# Reading a nanobody interface on adenylate cyclase

The target, a bacterial adenylate cyclase: MAVEIERKFLVTGTNWQESISRSTHYHQGYLAADQQITVRIRKAEDIAYLTLKGKRCQISRAEYEYPVPLGDAEELLQLCGRRTVQKVRHLVEHQGHTWEVDVFDGENAPLVIAELELQSEAEPFSLPDWLGKEVSTDPCYSNSYLANNPYSTW

The starting nanobody: DVQLVESGGGLVQPGGSLRLSCAYSGSTFRIFAMDWYRQAPGKERELVAGINIKYYTGADSTNYADSVKGRFTISRDSAKNTVYLQMNSLKPEDTAVYYCNAITLGPRGTKRYWGQGTQVTVSS

The two are predicted to dock like this:
């Protein structure tokens, strides 16, 4: 069991684009998503995982991740129907931390969210000038919510 | 979780060549990317070259910083679990500690692992 500690922000500037170290296309869908558990299939390039996430407690939650064959993942993604999210995740370096800047496609465009994974809730970090409002505790900005309630319908 | 061991650094004259190696092991999740970074004294670390690892479709893809394009080549030997950085036409500006970095897809999303670094010094 792994505990996820992250901070999440809207993105308002574009200066981060000059500091991208890597970009990865994600296609993910939700086989189940409720208050107790999320069951997700995620394809990143040609690697795929089945992920089970438990109830979020503040900014952390339990998760279990299992690799799956690519062909099975593609079939499972089809079973998700329209409960999917596509995005490009950019890794962006800023003063000793690696930020994940997600640029959403499709029905969630033009949403851009920056995430920073932390080792502890109190870990200090510098705020890039391209960040907007912090949304770490807003469930509307979760991938599972966006899969069922696309940004275009807000 | 992932262990990275760099080797191949050293002292070389301008115009010379070196080949860095990064042996990787220990991952329960697939490594989907490996990068070489460098850090000169008093400077921030910078990406030098990266490789995206393909398991099912197509060939690995590579990318390079503008400052090393045409001189450096990143490659992988999957049988040896090793990534290489071939550095040709070396310049004094290439002097830095070079770090291998691996990126896995795990329970917490992407996770980045760093090696200890290997020194490259280009001087006459």
């Amino acid at each position: 069991m792994a505990v996820e500690i992250e901070r999440k922000f809207l993105v308002t500037g574009t200066n981060w684009q000059e500091s991208i170290s890597r970009s990865t296309h994600y296609h993910q869908g939700y086989l189940a998503a409720d208050q107790q558990i999320t069951v997700r299939i995620r394809k990143a390039e040609d690697i795929a995982y089945l992920t089970l996430k438990g109830k979020r407690c503040q900014i952390s939650r339990a998760e279990y991740e299992y690799p799956v064959p690519l062909g099975d993942a593609e079939e499972l993604l089809q079973l998700c129907g329209r409960r999917t999210v596509q995005k490009v995740r950019h890794l962006v370096e800023h003063q000793g931390h690696t930020w994940e800047v997600d640029v959403f496609d499709g029905e969630n465009a033009p949403l851009v969210i920056a995430e920073l994974e932390l080792q502890s809730e109190a870990e200090p970090f510098s705020l890039p000038d391209w960040l907007g409002k912090e949304v770490s505790t807003d469930p509307c900005y979760s991938n599972s919510y966006l899969a069922n309630n696309p940004y275009s319908t807000w | 979780d992932v262990q990275l061991v760099e080797s191949g650094g050293g002292l070389v004259q301008p115009g010379g060549s070196l080949r860095l190696s990064c042996a990787y092991s220990g991952s329960t999740f697939r490594i989907f990317a490996m990068d070489w970074y460098r850090q000169a004294p008093g400077k921030e670390r910078e990406l030098v070259a990266g490789i995206n690892i393909k398991y099912y479709t197509g060939a690995d893809s590579t990318n390079y910083a503008d400052s090393v394009k045409g001189r450096f080549t990143i490659s992988r030997d999957s049988a040896k679990n090793t990534v290489y950085l071939q550095m040709n036409s070396l310049k004094p500006e290439d002097t830095a500690v070079y770090y291998c970095n691996a990126i896995t897809l795990g329970p917490r999303g992407t996770k980045r692992y760093w090696g200890q670094g290997t020194q490259v010094t280009v001087s006459s």

The binder lies across the target's strands, with CDR1 near Arg22 and Ile47, CDR2 at the Asp46 loop, and CDR3 reaching toward several glutamates. Numbering is sequential along each chain, not an antibody scheme. All structures and outcomes here are computed, not measured in a laboratory. Each step alters the working design, the best so far, and is compared with it.

## CDR2 and the CDR3 tip

Problem 1. Predict the effect of Y56E and R108S on complex formation.

Solution. It is predicted to be favoured, and both are kept. Glu56 retains Tyr56's backbone hydrogen bond to target Asp46 and adds a bond to the backbone of target Leu70. Ser108 gives up the arginine's packing against target Glu4. The new bond may help, but the substitutions are not separated.

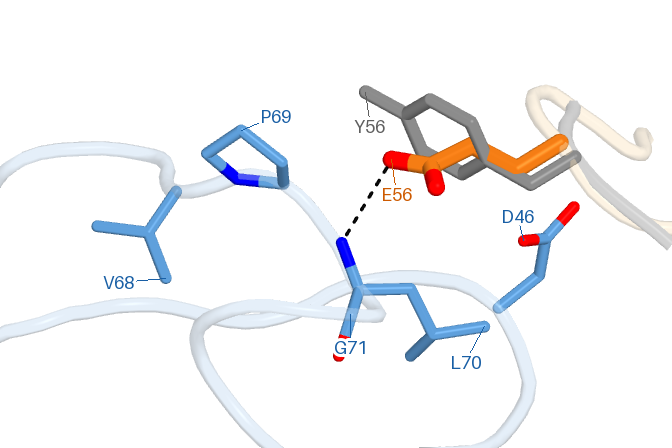
Y56E near target Asp46 and Leu70, with the old side chain gray, the new one orange and target residues blue. In every panel, a dashed line is a polar contact in that particular model; the discussion ignores those that don't recur across predictions.

Problem 2. True or false: F32W with E56F would outperform the working design.

Solution. False, it is predicted to underperform, with no reliable pose. Phe32 rests against target Arg22, Thr24 and Ile47, where tryptophan may be too bulky. Phenylalanine at 56 cannot make a side-chain hydrogen bond.

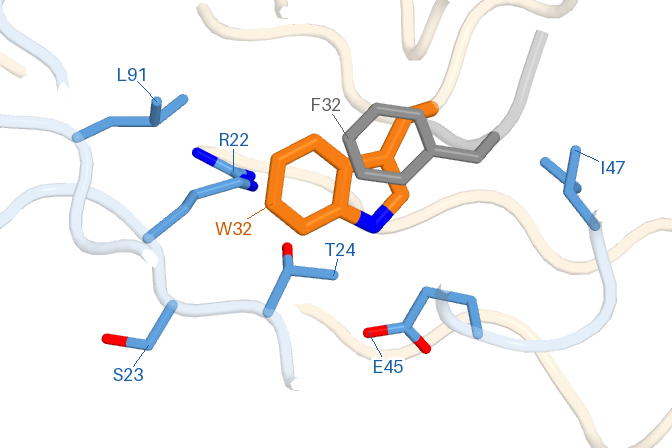
F32W near target Arg22, Thr24 and Ile47.

Problem 3. Label N52I, G106S and P107D together as a gain, loss or neutral.

Solution. A large predicted loss. The original Asn52 hydrogen-bonds to target Arg22, while the backbone at 106 and 107 bonds to target Arg40 and Arg42. The variant cannot be placed with confidence, so the cause stays unclear.

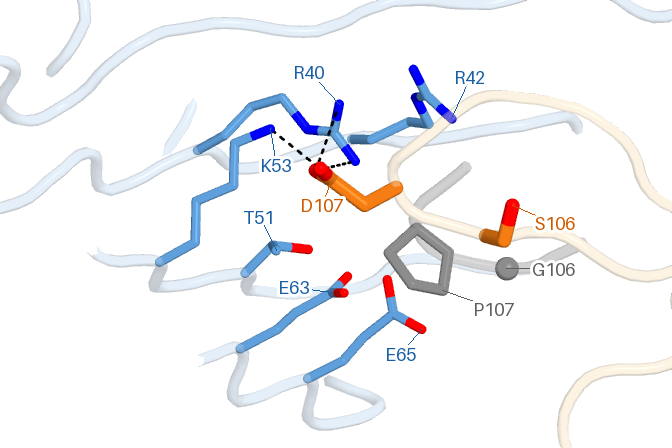
P107D and G106S near target Arg40, Arg42 and Glu65.

## Around target Arg22

Problem 4. Any binding benefit from R30T and I103F?

Solution. None, the pair is a predicted liability. Thr30 still touches target Ile47 but lacks Arg30's backbone bond to target Tyr49. Phe103 packs against target Arg22 and Leu91, which isoleucine only grazes, yet the design does not profit.

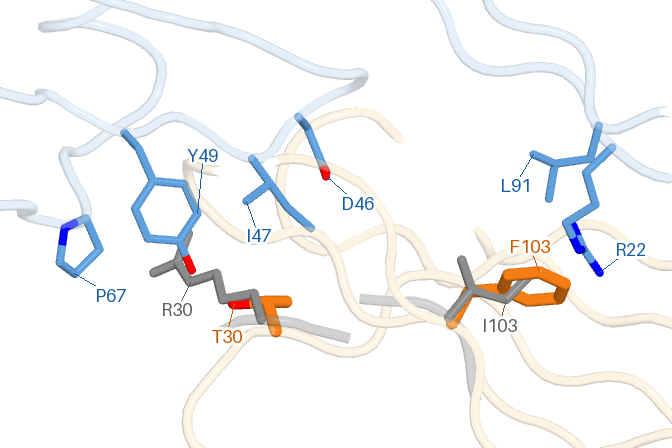
R30T and I103F near target Arg22, Ile47, Tyr49 and Leu91.

Problem 5. Would A33G, I51T and I103F set this binder back?

Solution. Yes, predicted binding worsens. Phe103 packs as before and Thr51 gains a backbone bond to target Arg22, but glycine loosens position 33's hold on that arginine. Bonds to target Leu70 and Tyr49 also disappear, perhaps outweighing the gains.

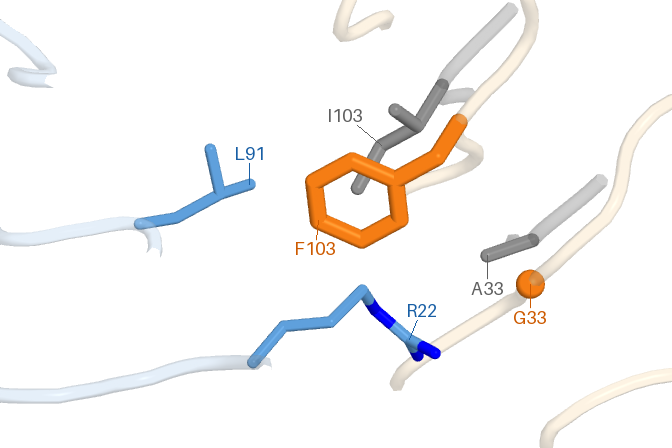
I103F and A33G near target Arg22 and Leu91.

## The charged strands and their rim

Problem 6. How do I31S, P107D and T110R affect complex formation?

Solution. It is predicted to be favoured, and all three are kept. The pose shifts. Asp107 forms salt bridges, which proline cannot, with target Arg40, Arg42, Lys53 and Arg89. Arg110 trades threonine's hydrogen bond to target Tyr26 for bridges to target Glu4, Glu6, Glu100, Glu115 and Glu117. Ser31 adds a backbone bond to target Tyr49. Matching neighbouring positive and negative clusters plausibly outweighs the like charges nearby.

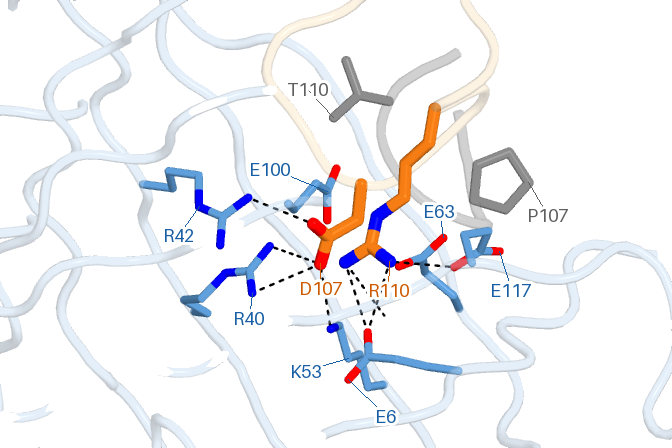
P107D and T110R near target Arg40, Arg42, Glu100 and Glu117, with the old binder laid onto the new pose.

Problem 7. True or false: S31I, Y55R and E56Y together would beat the working design.

Solution. False, the variant is predicted to fall far short and has no dependable pose. It changes Ser31, bonded to target Tyr49, and both Tyr55 and Glu56, which lie along target Pro67 to Pro69. Arginine may suit that nonpolar stretch poorly.

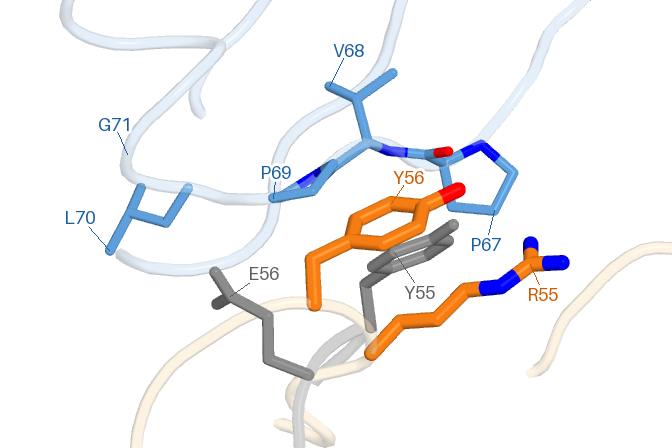
Y55R and E56Y near target Pro67, Val68 and Pro69, with the variant laid onto the earlier pose.

Problem 8. Are A33L and T104M a gain, a loss or neutral?

Solution. A predicted gain, and both carry forward. Leu33 brushes target Thr24 as well as alanine's neighbours, Arg22 and Ile47. Met104 loses threonine's faint touch on target Tyr49. These contacts explain little, though binder Ser31 now packs against target Tyr49 and Pro67.

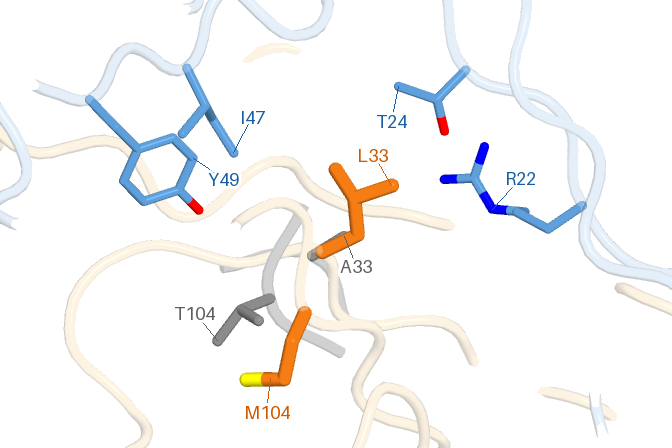
A33L and T104M near target Arg22, Thr24, Ile47 and Tyr49.

Problem 9. Is there a binding benefit from F29D, G106S and K111R?

Solution. Yes, a predicted benefit, so all three stay. Arg111 preserves lysine's salt bridge to target Glu100. Asp29 newly grazes target Tyr49, and Ser106, like glycine, touches only lightly. The gain may be indirect, since binder Lys54 now bonds to the backbone of target Asp46.

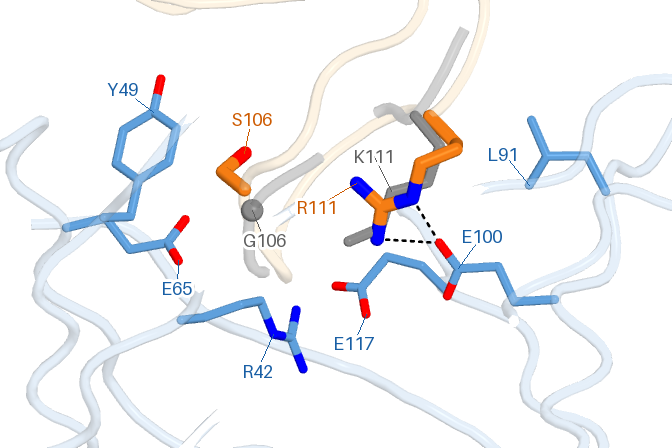
K111R and G106S near target Glu100, Arg42 and Glu65.

## CDR2 and the Asp46 loop

Problem 10. Would N52I, I53V and I103G be a step backward?

Solution. Yes, predicted binding worsens sharply. Ile52 cannot make asparagine's hydrogen bonds to target Glu45 and Asp46, Val53 loses a light touch on target Ile47, and Gly103 leaves target Arg22 and Leu91 behind. The pose shifts, and no single substitution can be blamed.

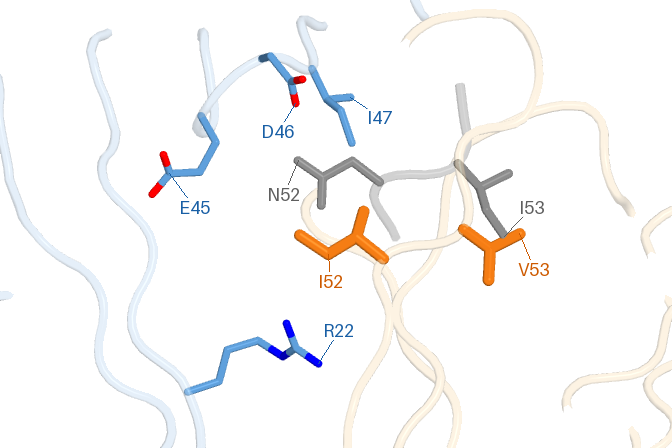
N52I and I53V near target Glu45, Asp46 and Ile47.

Problem 11. Predict how M34V and N52I affect complex formation.

Solution. It is predicted to be strongly disfavoured. Neither residue at 34 holds a target contact. Ile52 keeps the packing against target Ile47 but loses both hydrogen bonds, and binder Lys54 loses its bond to the Asp46 backbone. Those losses may matter in this setting.

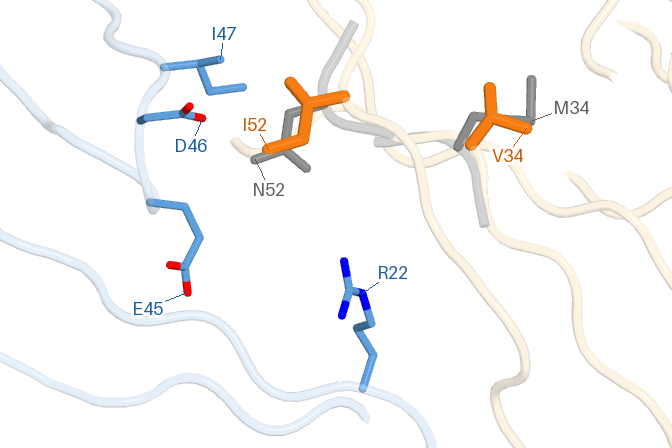
N52I and M34V, with target Glu45, Asp46 and Ile47.

Problem 12. True or false: R30F, Y55H and D107E would improve on the working design.

Solution. False, they are predicted to do much worse. Phe30 adds packing against target Tyr49, while His55 loses tyrosine's contact with target Val68. Glu107 keeps the bridges to target Arg40, Arg42 and Lys53 but loses a backbone bond to target Glu63 and nears target Glu6. Its extra length may fit the crowded charges poorly.

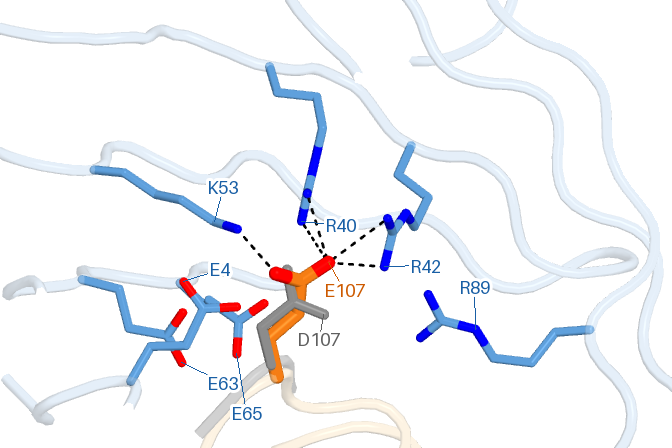
D107E near target Arg40, Arg42, Lys53 and Glu63.

Problem 13. Classify N52I with K54T as a gain, loss or neutral.

Solution. A predicted loss. Ile52 packs against target Glu45 and Ile47 without asparagine's hydrogen bonds. Short, uncharged Thr54 only skims target Asp46, forfeiting lysine's salt bridge. Together they probably leave this acidic loop short of polar partners.

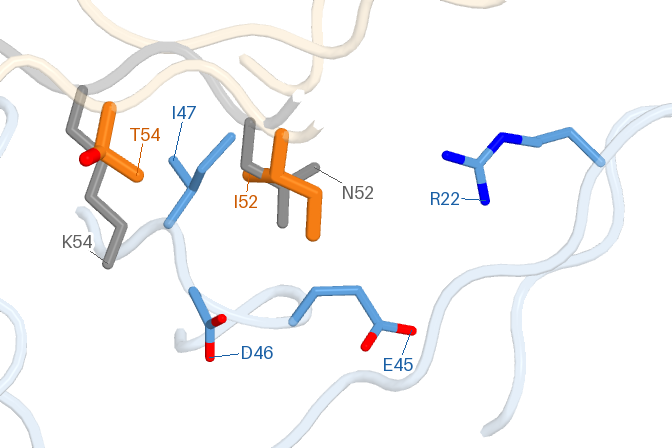
N52I and K54T near target Glu45, Asp46 and Ile47.

## CDR3 and the neighbouring loops

Problem 14. Does binding benefit from I103G and G109D?

Solution. No, they are a serious predicted liability. Gly103 loses isoleucine's packing against target Arg22 and Leu91, and Asp109 loses glycine's backbone bond to target Glu117. Both variants with Gly103 fare badly, suggesting that a side chain is useful there.

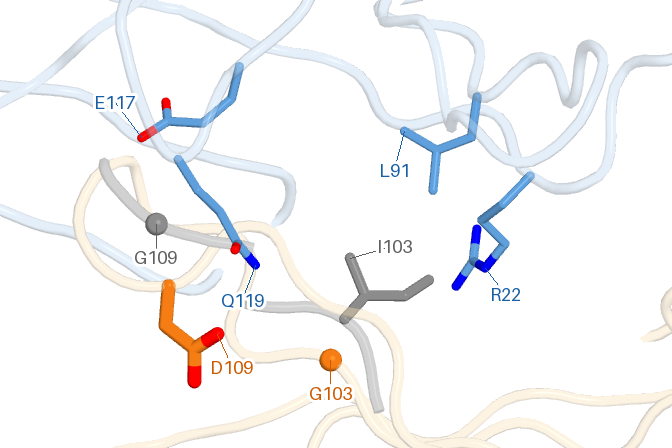
I103G and G109D, with target Arg22, Leu91 and Glu117.

Problem 15. Would D107R and S108E move the design backward?

Solution. Yes, predicted binding is far worse, and no convincing pose emerges. Arg107 reverses the charge that pairs with target Arg40, Arg42 and Lys53. Glu108 puts an acid where serine hydrogen-bonds to target Glu63. Repulsion is plausible at both positions.

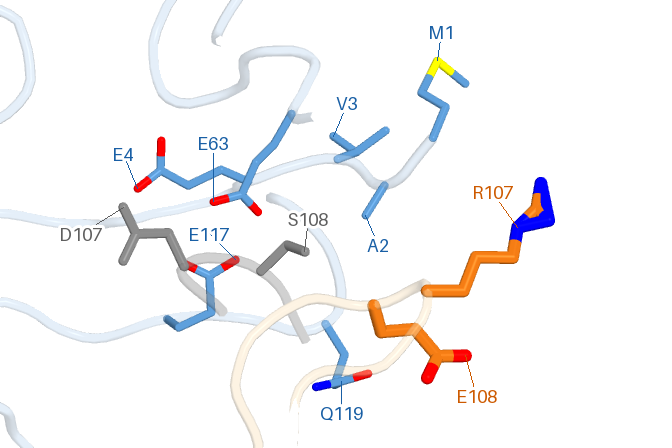
D107R and S108E, with target Glu4, Glu63 and Glu117 and the variant laid onto the earlier pose.

Problem 16. What do L33M, D35E and K54R do to complex formation?

Solution. It is predicted to be strongly disfavoured, with the pose uncertain. Leu33 lightly touches target Arg22, Asp35 forms a salt bridge with it, and Lys54 pairs with target Asp46. Every charge is preserved, so side-chain reach and shape may matter.

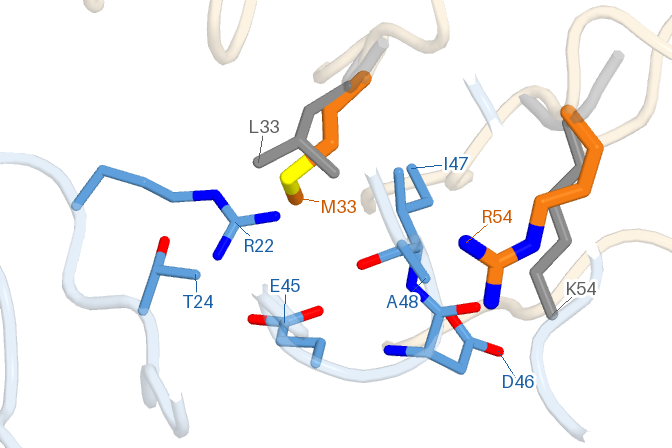
K54R and L33M near target Arg22, Asp46 and Ile47, with the variant laid onto the earlier pose.

Problem 17. True or false: M34V, N52I and G109D would outperform the working design.

Solution. True, they are predicted to outperform it, and all are kept. Ile52 exchanges hydrogen bonds for packing against target Asp46 and Ile47, while Val34 makes no stable contact. Binder Leu33 and Leu47 now pack against target Arg22. Only G109D separates this variant from step 11, so it makes the difference in this combination. Yet Asp109 loses the bond to target Glu117 and gains no steady partner, so its contacts do not explain why.

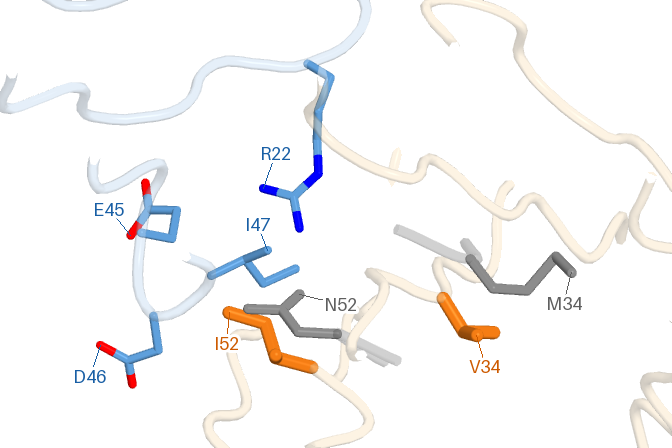
N52I and M34V, with target Arg22, Asp46 and Ile47.

## What this target wants

Step 17 gives the best design, predicted to bind far better than the start, with a confidently modelled interface.

Its sequence: DVQLVESGGGLVQPGGSLRLSCAYSGSTDRSFLVDWYRQAPGKERELVAGIIIKYETGADSTNYADSVKGRFTISRDSAKNTVYLQMNSLKPEDTAVYYCNAIMLSDSDRRRYWGQGTQVTVSS

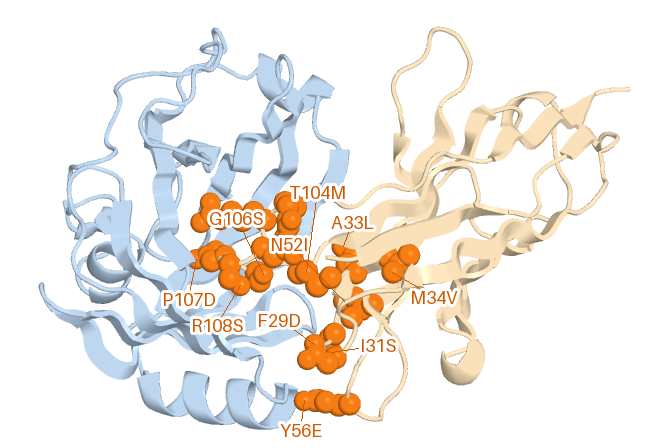
The final complex, with the target pale blue, the binder pale orange and side chains that differ from the start as orange spheres.

The predictions favour paired charges in CDR3: a short acid at 107 for target Arg40, Arg42 and Lys53, and arginine at 110 for target Glu6, Glu100, Glu115 and Glu117. Small, polar serines at 106 and 108 hydrogen-bond to target Glu65. Binder Asp35, Lys54 and Arg112 pair with target Arg22, Asp46 and Glu93, respectively, while Glu56 bonds to the backbone of target Leu70. Leucines at binder positions 33, 47 and 105 supply nonpolar packing.

The predictions disfavour variants that reverse or lengthen the charge at 107, replace Lys54, or put glycine or phenylalanine at 103, though none of these changes is tested alone. They favour isoleucine at 52 only alongside Val34 and Asp109, so such substitutions are best judged as a set.